# Reading a Binder Against a Streptomyces DUF45 Protein, Swap by Swap

Our target is a DUF45 domain-containing protein from Streptomyces, and the stretch we work with may be only one domain of it. It carries an HExxH motif, a signature of many zinc-dependent peptidases.

Target sequence: MRISTVRFLFGGGRISKYAKAIAPDAEKLVRDKFGSLPAVHLVLNGDTSQMDHLVNTAEAQLLSGINPSQVNAVSRSDRHSRRAYGQTSIDRSGVLIVLQVPNMRHERDVAETLVHELVHAHQLGDRSARELHLKYLRHVWGQQAMKPNTLSAYELLIEQREVEAYGAEDLAAQL

The binder is a 68-residue minibinder, built mostly from helices.

Starting binder sequence: MSAFEFVLAYLRSRFPDSDLSEAQLERIAERILELGGLEGLETAKEVLRSFRNGGWREIVREAAEEVR

Folding the sequences together gives this model.
């Protein structure tokens, strides 16, 4: 797991230090329960308005013909994105996890969210899951539409993945 | 899936070994939506937007305690 801190005026503080301290154990815990994990880039983000830009930049690098101004145009943060604790997506090296550090007041928030997002890393880590998510991203970015029945099935799969990730958050008690 | 179906699926994932009946799980799911102010939401997408806020973890704990 590679860990970066971004968008802090002064170091990441107590929460970022805790996230770095537990990250190897959280990765082992999820791997032991669910199976293999891809290469994970964990980004500790200090500006909640920038999460969509961080994620969209990583996704755009997987797609051809998307320039920085297109990424900026679609990266307006909404109320729900600013309030979220984290997000997972695919990137060039494997999986990107963004943690919204300013939204986390307690060490438990960090532990539960990191377990949740690592379950998503597992779900997106195998080759066929990654390829299907790439097709979804091409649809979302307007490059190649998914057939409506395939899109509906994938949106259901996304919902099932969230059920699994939320259900696994109790593992964080072992951290 | 519907909002109710999503919350119910979450409860089954979260408490896989519970002794709770299906009727009790449905009761907890209804209570979670009520406590979260989500009565009338129709879809899992709408619930997911609310669940991304950390406050939902506390609502789930409260609803589960009420059943016991």
């Amino acid at each position: 797991m590679r860990i970066s801190t971004v968008r802090f005026l002064f170091g990441g503080g107590r929460i970022s230090k805790y996230a770095k301290a537990i990250a190897p154990d959280a990765e082992k815990l999820v791997r032991d329960k669910f199976g293999s994990l891809p290469a994970v880039h964990l980004v500790l983000n200090g500006d909640t308005s920038q999460m969509d830009h961080l994620v969209n930049t990583a996704e755009a690098q997987l797609l051809s013909g998307i320039n920085p101004s297109q990424v900026n145009a679609v990266s307006r943060s909404d109320r729900h994105s600013r309030r979220a604790y984290g997000q997972t997506s695919i990137d060039r090296s494997g999986v990107l996890i963004v943690l919204q550090v300013p939204n986390m007041r307690h060490e438990r928030d960090v532990a539960e969210t990191l377990v949740h997002e690592l379950v998503h890393a597992h779900q997106l880590g195998d080759r066929s899951a990654r390829e299907l998510h790439l097709k979804y991203l091409r649809h979302v970015w307007g490059q190649q539409a998914m057939k409506p029945n395939t899109l509906s099935a994938y949106e259901l799969l996304i919902e099932q993945r969230e059920v699994e990730a939320y259900g696994a958050e109790d593992l964080a008690a072992q951290l | 899936m519907s909002a109710f179906e999503f919350v119910l699926a979450y409860l089954r994932s979260r408490f896989p070994d519970s002794d709770l009946s299906e009727a009790q799980l449905e009761r907890i799911a209804e209570r979670i939506l009520e406590l979260g102010g989500l009565e009338g939401l129709e879809t899992a997408k709408e619930v997911l937007r609310s669940f991304r806020n950390g406050g939902w973890r506390e609502i789930v704990r409260e609803a589960a305690e009420e059943v016991r």

Everything here, structures and binding effects alike, is a computer model's judgement of the interface; nothing has been measured.

Look at the site first. Its helical part, between Glu155 and Asp170 of the target, is rich in acid: Glu155, Glu159, Glu162, Glu169 and Asp170. Among those acids sit greasier residues, Leu156, Val163 and the aromatic Tyr166. Nearby are Glu112, His80, Arg83 and a short edge running from Ala84 to Gln87.

The starting binder lays its first helix along Val163 and Tyr166, with Phe6, Ala9, Tyr10 and Ser13, while Arg14 pairs with Asp170. Its third helix faces Glu155, Glu159 and Glu162, and its fourth sends Arg57 towards Glu112 and Glu169. This is our first working design. Each step changes the working design of the moment, and a swap is kept only if the prediction improves.

## Step 1: Arg57Lys

With Arg57Lys, the binder may well bind the target less avidly; the predicted loss is plain. Arg57, on the binder's fourth helix, packs on the target's Glu112 and forms salt bridges with Glu112 and Glu169. The model cannot settle where Lys57 goes. Lysine is also positively charged, so charge alone doesn't account for the drop, and the contacts don't explain it. Arg57 stays.

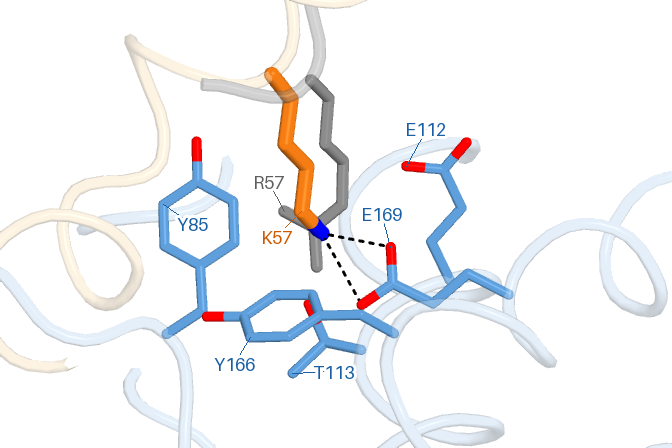
Close-up of Arg57Lys, old side chain gray and new one orange, with target residues Glu112, Tyr166 and Glu169 among those in blue. The close-ups each come from a single predicted structure, whose polar contacts are dashed; the text counts only contacts that most of the models share.

## Step 2: Tyr10Leu

Let's talk about Tyr10Leu. It is predicted to help binding to the target, by a plain margin. Tyr10 sits on the binder's first helix and packs on the target's Tyr166. Leu10 still does, and reaches Val163 as well. Elsewhere Phe6 picks up Glu159, while Met1 loses Leu156 and Arg57 loses its packing on Glu112. A likely reason is that a compact, greasy side chain suits the Val163 and Tyr166 patch. Leu10 joins the working design.

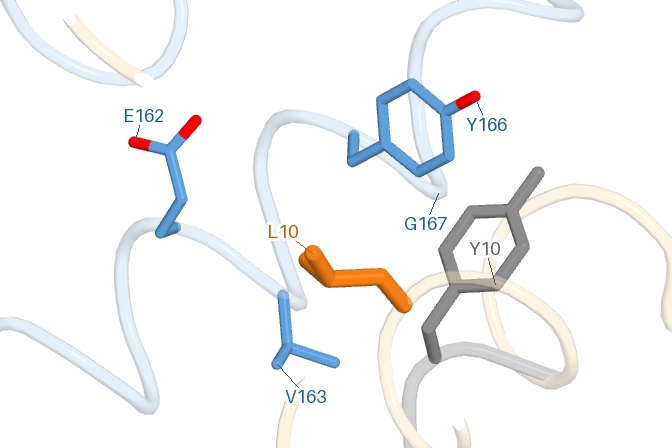
Close-up of Tyr10Leu, old side chain gray and new one orange, with target residues Glu162, Val163, Tyr166 and Gly167 in blue.

## Step 3: Ala44Gly + Arg57Lys

The Ala44Gly + Arg57Lys variant of the binder gains affinity in the model, and by a large margin. Ala44, on the third helix, packs on the target's Glu159; Gly44 has almost no contact there. Lys57 now keeps both salt bridges, to Glu112 and Glu169. Around them, Met1 packs on Leu156 again, Lys45 gains a hydrogen bond from its backbone to Glu159, and Asn53 packs on Arg83.

Perhaps the smaller residue at 44 lets the binder settle closer to Glu159, but the two swaps came together, so neither can claim the gain. Both are carried forward.

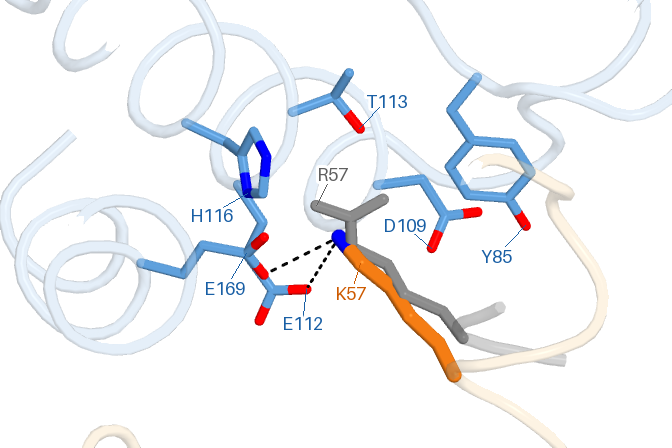
Close-up of the Arg57Lys swap in this step, old side chain gray and new one orange, with target residues Glu112, His116 and Glu169 among those in blue.

## Step 4: Arg14Val

The Arg14Val variant, set against the working design, is predicted to be a weaker binder of the target, by a plain margin. Arg14, on the first helix, packs on the target's Tyr166 and Asp170. Val14 keeps Tyr166 and loses Asp170. Leu10 also loses Val163 and Lys45 loses its packing on Glu155, though Leu48 gains Glu159. The likely cost is charge: valine has none to offer an acidic neighbour. Arg14 stays.

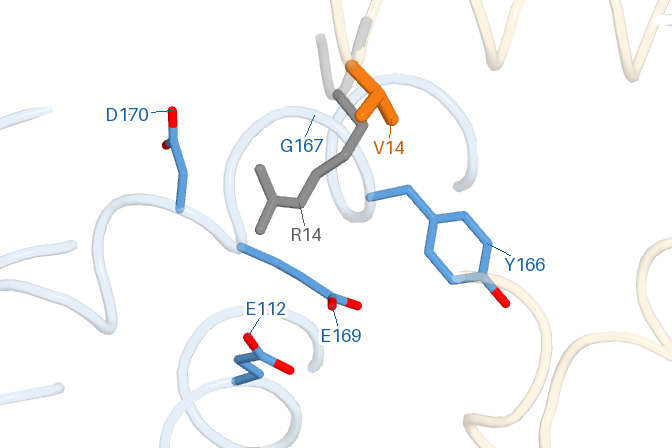
Close-up of Arg14Val, old side chain gray and new one orange, with target residues Tyr166, Glu169 and Asp170 among those in blue.

## Step 5: Ala9Ile + Lys57Arg

The effect of Ala9Ile + Lys57Arg on target engagement is a large predicted reduction relative to the working design. Ala9, on the first helix, packs on the target's Val163, and Lys57 holds its salt bridges with Glu112 and Glu169. After the swaps, the model is unsure of both new side chains. Isoleucine is much bulkier than alanine, so crowding against the target is possible, but the paired swaps can't be separated. Ala9 and Lys57 both stay.

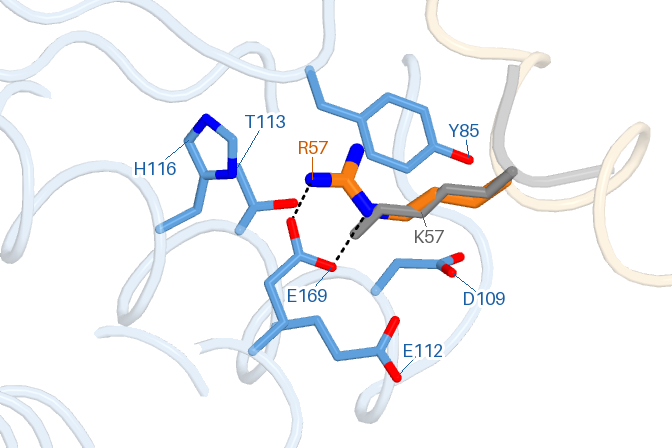
Close-up of the Lys57Arg swap in this step, old side chain gray and new one orange, with target residues Glu112, His116 and Glu169 among those in blue.

## Step 6: Trp56Asp

With Trp56Asp, the binder may well bind the target far less avidly, the model suggests. Trp56, on the fourth helix, packs on the target's Tyr166. Asp56 finds no lasting contact, and the whole binder shifts in its modelled pose. Arg49 loses both its salt bridge with Asp78 and its packing on His80. The simplest inference is that Tyr166 loses a large aromatic partner, which a small acid cannot replace. Trp56 stays.

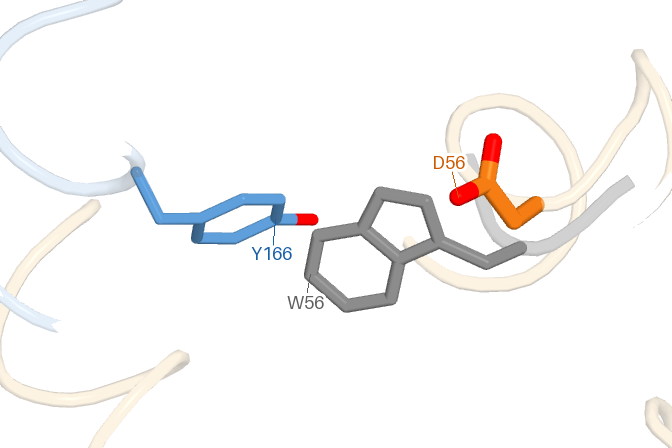
Close-up of Trp56Asp, old side chain gray and new one orange, with target residue Tyr166 in blue.

## Step 7: Arg14Asn

Let's talk about Arg14Asn. It is predicted to hurt binding to the target, and badly. We are back at the first helix, where Arg14 packs on the target's Tyr166 and Asp170. Asparagine is polar, but the model can't place it with confidence. Like valine, it lacks a positive charge, and that is probably what this acidic corner misses. Arg14 stays.

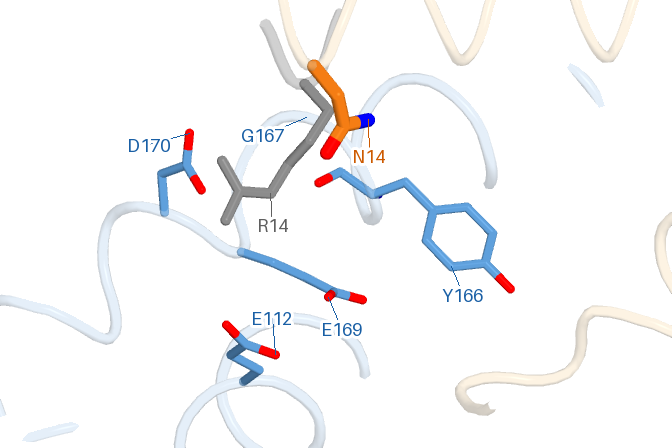
Close-up of Arg14Asn, old side chain gray and new one orange, with target residues Tyr166, Glu169 and Asp170 among those in blue.

## Step 8: Arg52Leu

The Arg52Leu variant of the binder loses affinity in the prediction, by a large margin. Arg52 lies on the third helix, and its backbone shares a hydrogen bond with the backbone of the target's Tyr85. With leucine that bond is gone, and the new side chain packs on Glu162 instead. A greasy side chain against a charged glutamate is probably a poor trade. Arg52 stays.

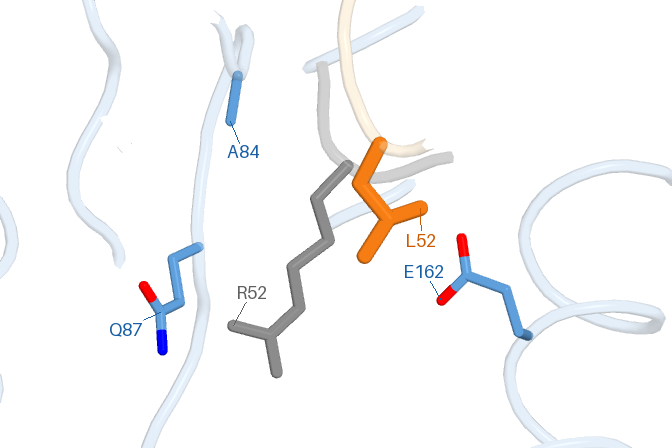
Close-up of Arg52Leu, old side chain gray and new one orange, with target residues Ala84, Gln87 and Glu162 in blue.

## Step 9: Leu10Ala + Arg49Leu

The Leu10Ala + Arg49Leu variant, set against the working design, is predicted to be a weaker binder of the target, by a plain margin. Leu10 packs on the target's Glu162, Val163 and Tyr166; Ala10 keeps only Tyr166. On the third helix, Arg49 packs on His80 and pairs with Asp78, whereas Leu49 scarcely meets His80. Arg14 gains packing and a salt bridge with Glu169, yet the prediction still falls. Alanine's smaller greasy surface may be part of it, but this step can't divide the loss between the two swaps. Leu10 and Arg49 both stay.

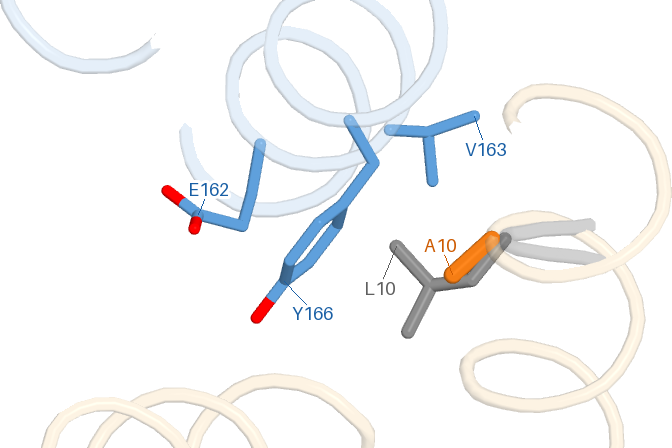
Close-up of the Leu10Ala swap in this step, old side chain gray and new one orange, with target residues Glu162, Val163 and Tyr166 in blue.

## Step 10: Ser13Ala

The effect of Ser13Ala on target engagement is a plain predicted reduction relative to the working design. Ser13, on the first helix, packs on the target's Val163, and its side chain hydrogen-bonds to the backbone of Val163 and Gly167. Ala13 keeps the packing and loses both bonds. Arg14 also gives up its packing on Asp170. The missing hydroxyl is the likely reason, since the two residues are otherwise close in size. Ser13 stays.

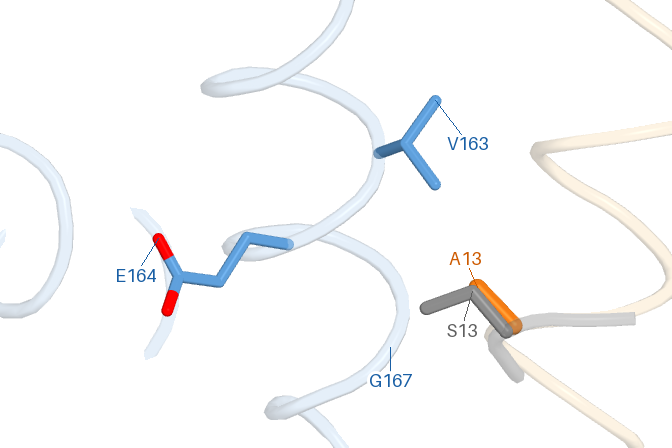
Close-up of Ser13Ala, old side chain gray and new one orange, with target residues Val163, Glu164 and Gly167 in blue.

## Step 11: Met1Leu

With Met1Leu, the binder may well bind the target less avidly, by a plain margin in the model. Met1 sits in the loop at the start of the chain. It packs on the target's Leu156 and Glu159, and its backbone hydrogen-bonds to Glu159. Leu1 keeps the backbone bond but loses the packing. Leucine is just as greasy, so the difference may lie in methionine's longer side chain. Met1 stays.

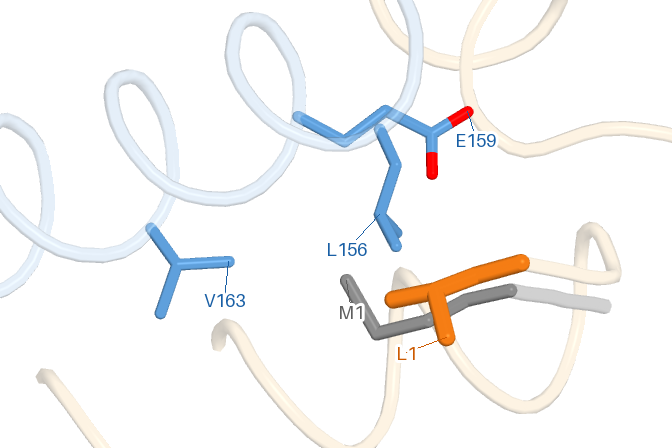
Close-up of Met1Leu, old side chain gray and new one orange, with target residues Leu156, Glu159 and Val163 in blue.

## Step 12: Arg49Glu

Let's talk about Arg49Glu. It isn't predicted to change binding to the target much either way. Arg49, on the third helix, packs on the target's His80 and forms a salt bridge with Asp78. Glu49 gives up the salt bridge but keeps His80, and Arg52 now packs on His80 too. Those contacts may offset the lost charge pair. With no clear gain, Arg49 stays.

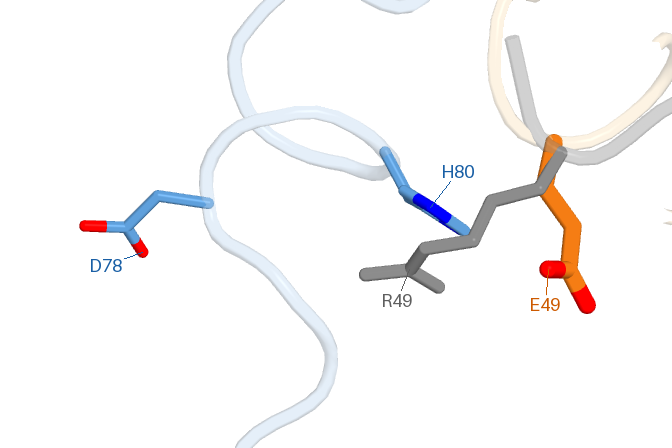
Close-up of Arg49Glu, old side chain gray and new one orange, with target residues Asp78 and His80 in blue.

## Step 13: Leu48His

The Leu48His variant of the binder gains affinity in the model, by a plain margin. Leu48, on the third helix, packs on the target's Glu162. His48 packs on both Glu162 and Tyr166 and hydrogen-bonds to both. Phe6 and Phe51 gain packing on Tyr166, and Met1 gains Gln160. There are losses too: Leu10 from Val163, Arg14 from Tyr166 and Lys45 from Glu155. The likely reason is that histidine is both polar and aromatic, which suits a glutamate beside a tyrosine. His48 joins the working design.

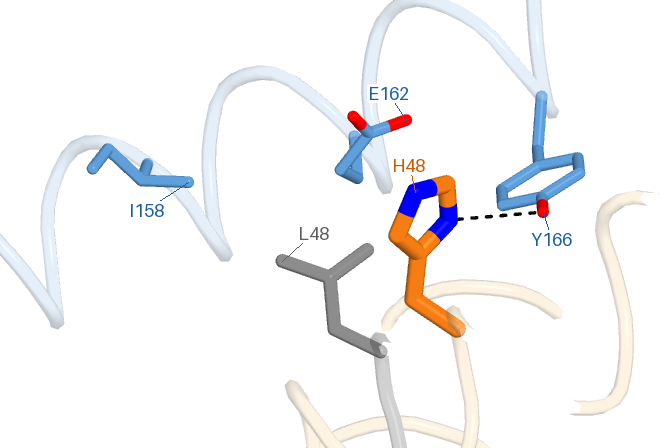
Close-up of Leu48His, old side chain gray and new one orange, with target residues Ile158, Glu162 and Tyr166 in blue.

## Step 14: Leu10Lys

The Leu10Lys variant, set against the working design, is predicted to be a much weaker binder of the target. Leu10 packs on the target's Tyr166 from the first helix. For Lys10 the model finds no position it trusts. Acidic residues are nearby, yet a charged side chain is probably a poor substitute for a greasy one at this spot. Leu10 stays.

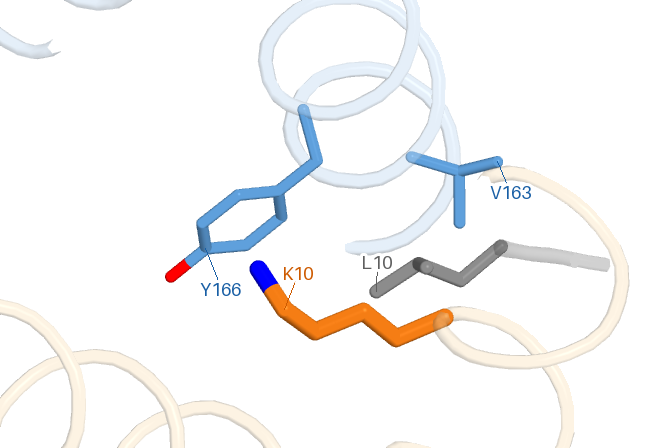
Close-up of Leu10Lys, old side chain gray and new one orange, with target residues Val163 and Tyr166 in blue.

## Step 15: His48Arg

The effect of His48Arg on target engagement is a large predicted reduction relative to the working design. His48 hydrogen-bonds to the target's Glu162 and Tyr166 and packs on both. Arg48 packs on Ile158 and Glu162, without either hydrogen bond.

Some neighbours gain: Ser13 bonds to the backbone of Gly167, Arg14 pairs with Glu112, and Lys45 packs on Glu155. Others lose: Met1 leaves Gln160, Phe6 leaves Tyr166, and Gly44's backbone drops its bond to Glu159. Arginine's greater size may be what disturbs this spot. His48 stays.

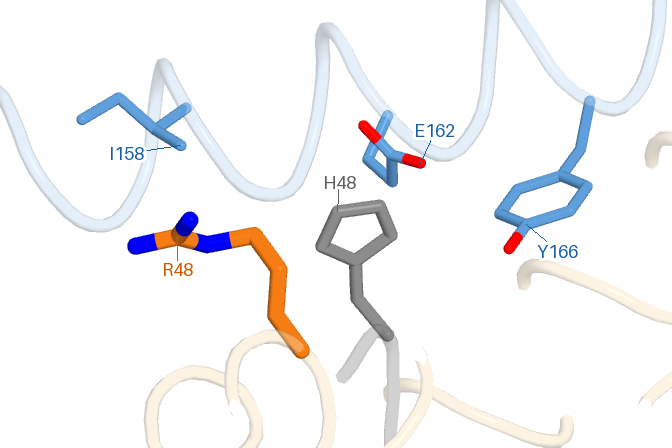
Close-up of His48Arg, old side chain gray and new one orange, with target residues Ile158, Glu162 and Tyr166 in blue.

## Step 16: Gly54Glu

With Gly54Glu, the binder may well bind the target far less avidly, according to the model. Gly54 sits in the loop before the fourth helix and only grazes the target's Tyr85. Glu54 packs on Tyr85 and makes its own backbone hydrogen bond to it, but Asn53 loses the one it had. The new acid also sits close to Asp109, a like charge. Perhaps the loop has little room for a side chain here. Gly54 stays.

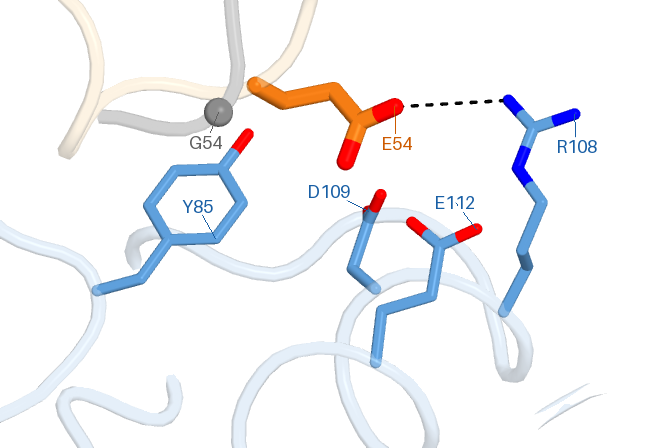
Close-up of Gly54Glu, old residue gray and new side chain orange, with target residues Tyr85, Arg108, Asp109 and Glu112 in blue.

## Step 17: Gly54Ala

Let's talk about Gly54Ala. It is predicted to hurt binding to the target, again by a large margin. Ala54 packs on the target's Tyr85 and shares a backbone hydrogen bond with Arg83. Lys45 pairs with Glu155 and Glu58 with Arg108, but Arg61 now lies near Arg108, a like charge. Met1 loses Gln160, Phe6 loses Tyr166, and Asn53 again loses its bond to Tyr85. Alanine is uncharged, so repulsion from Asp109 can't be the whole story at 54; even a small side chain seems costly. Gly54 stays.

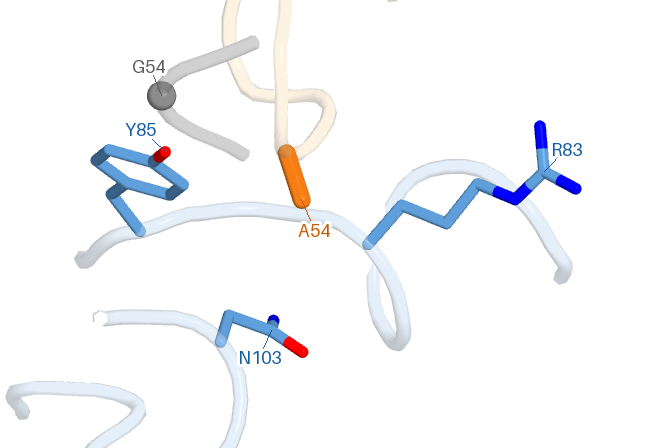
Close-up of Gly54Ala, the old binder laid onto the new pose, old residue gray and new side chain orange, with target residues Arg83, Tyr85 and Asn103 in blue.

## Step 18: Gly44His

The Gly44His variant of the binder loses affinity in the prediction, by a large margin. Gly44, on the third helix, hydrogen-bonds to the target's Glu159 through its backbone. The model can't place His44 reliably. Histidine can be a good partner for glutamate, so bulk is the likelier problem. Gly44 stays.

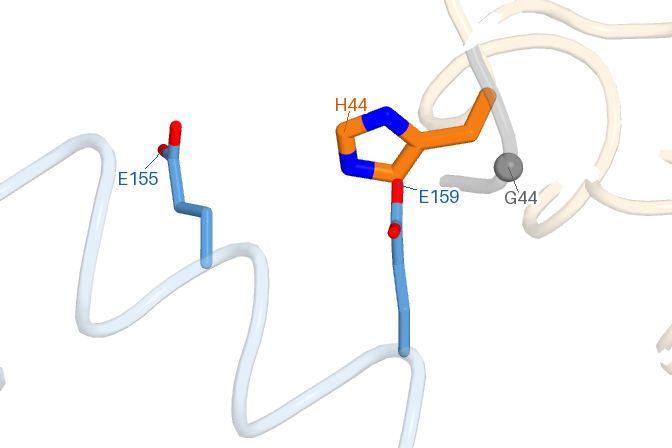
Close-up of Gly44His, old residue gray and new side chain orange, with target residues Glu155 and Glu159 in blue.

## The design we end with

The overall best is the working design from step 13. It differs from the start by Tyr10Leu, Ala44Gly, Leu48His and Arg57Lys, and it is predicted to bind far better than the start, through an interface the model holds with confidence.

Final binder sequence: MSAFEFVLALLRSRFPDSDLSEAQLERIAERILELGGLEGLETGKEVHRSFRNGGWKEIVREAAEEVR

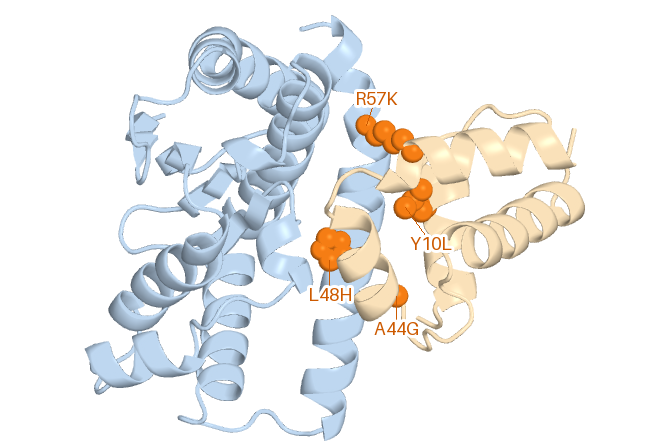
The whole final complex, target pale blue and binder pale orange, with the side chains that differ from the start as orange spheres.

## What this target wants from a binder

Start with Tyr166 and Val163 on the target. The predictions favor leucine at binder position 10, over tyrosine and far over lysine; alanine was tried only alongside another swap. They favor Trp56 against Tyr166, and Met1 reaching Leu156 and Glu159.

Next, match the acids. Position 14 wants arginine near Asp170, since both uncharged replacements are predicted to cost affinity. Position 48 wants histidine, which serves Glu162 and Tyr166 together; positive charge alone doesn't do it, as arginine shows. Ser13 is worth keeping for its hydroxyl, and Arg52 fares far better than leucine. At 57, lysine belongs to the best design, but arginine against lysine remains unsettled: lysine alone looked worse in the earliest background, and later changes there came in pairs.

Then leave space. Glycine is favored at 54 over both side chains tried. At 44, histidine is strongly disfavored, while glycine's edge over alanine rests on a paired step. Ala9 is best left small, though with the same doubt.

Finally, position 49 is tolerant: arginine and glutamate come out about even, and leucine was never tested alone. What the predictions advise against is bulk where the binder sits close, charge in the greasy patch, and greasy side chains where the target offers acid.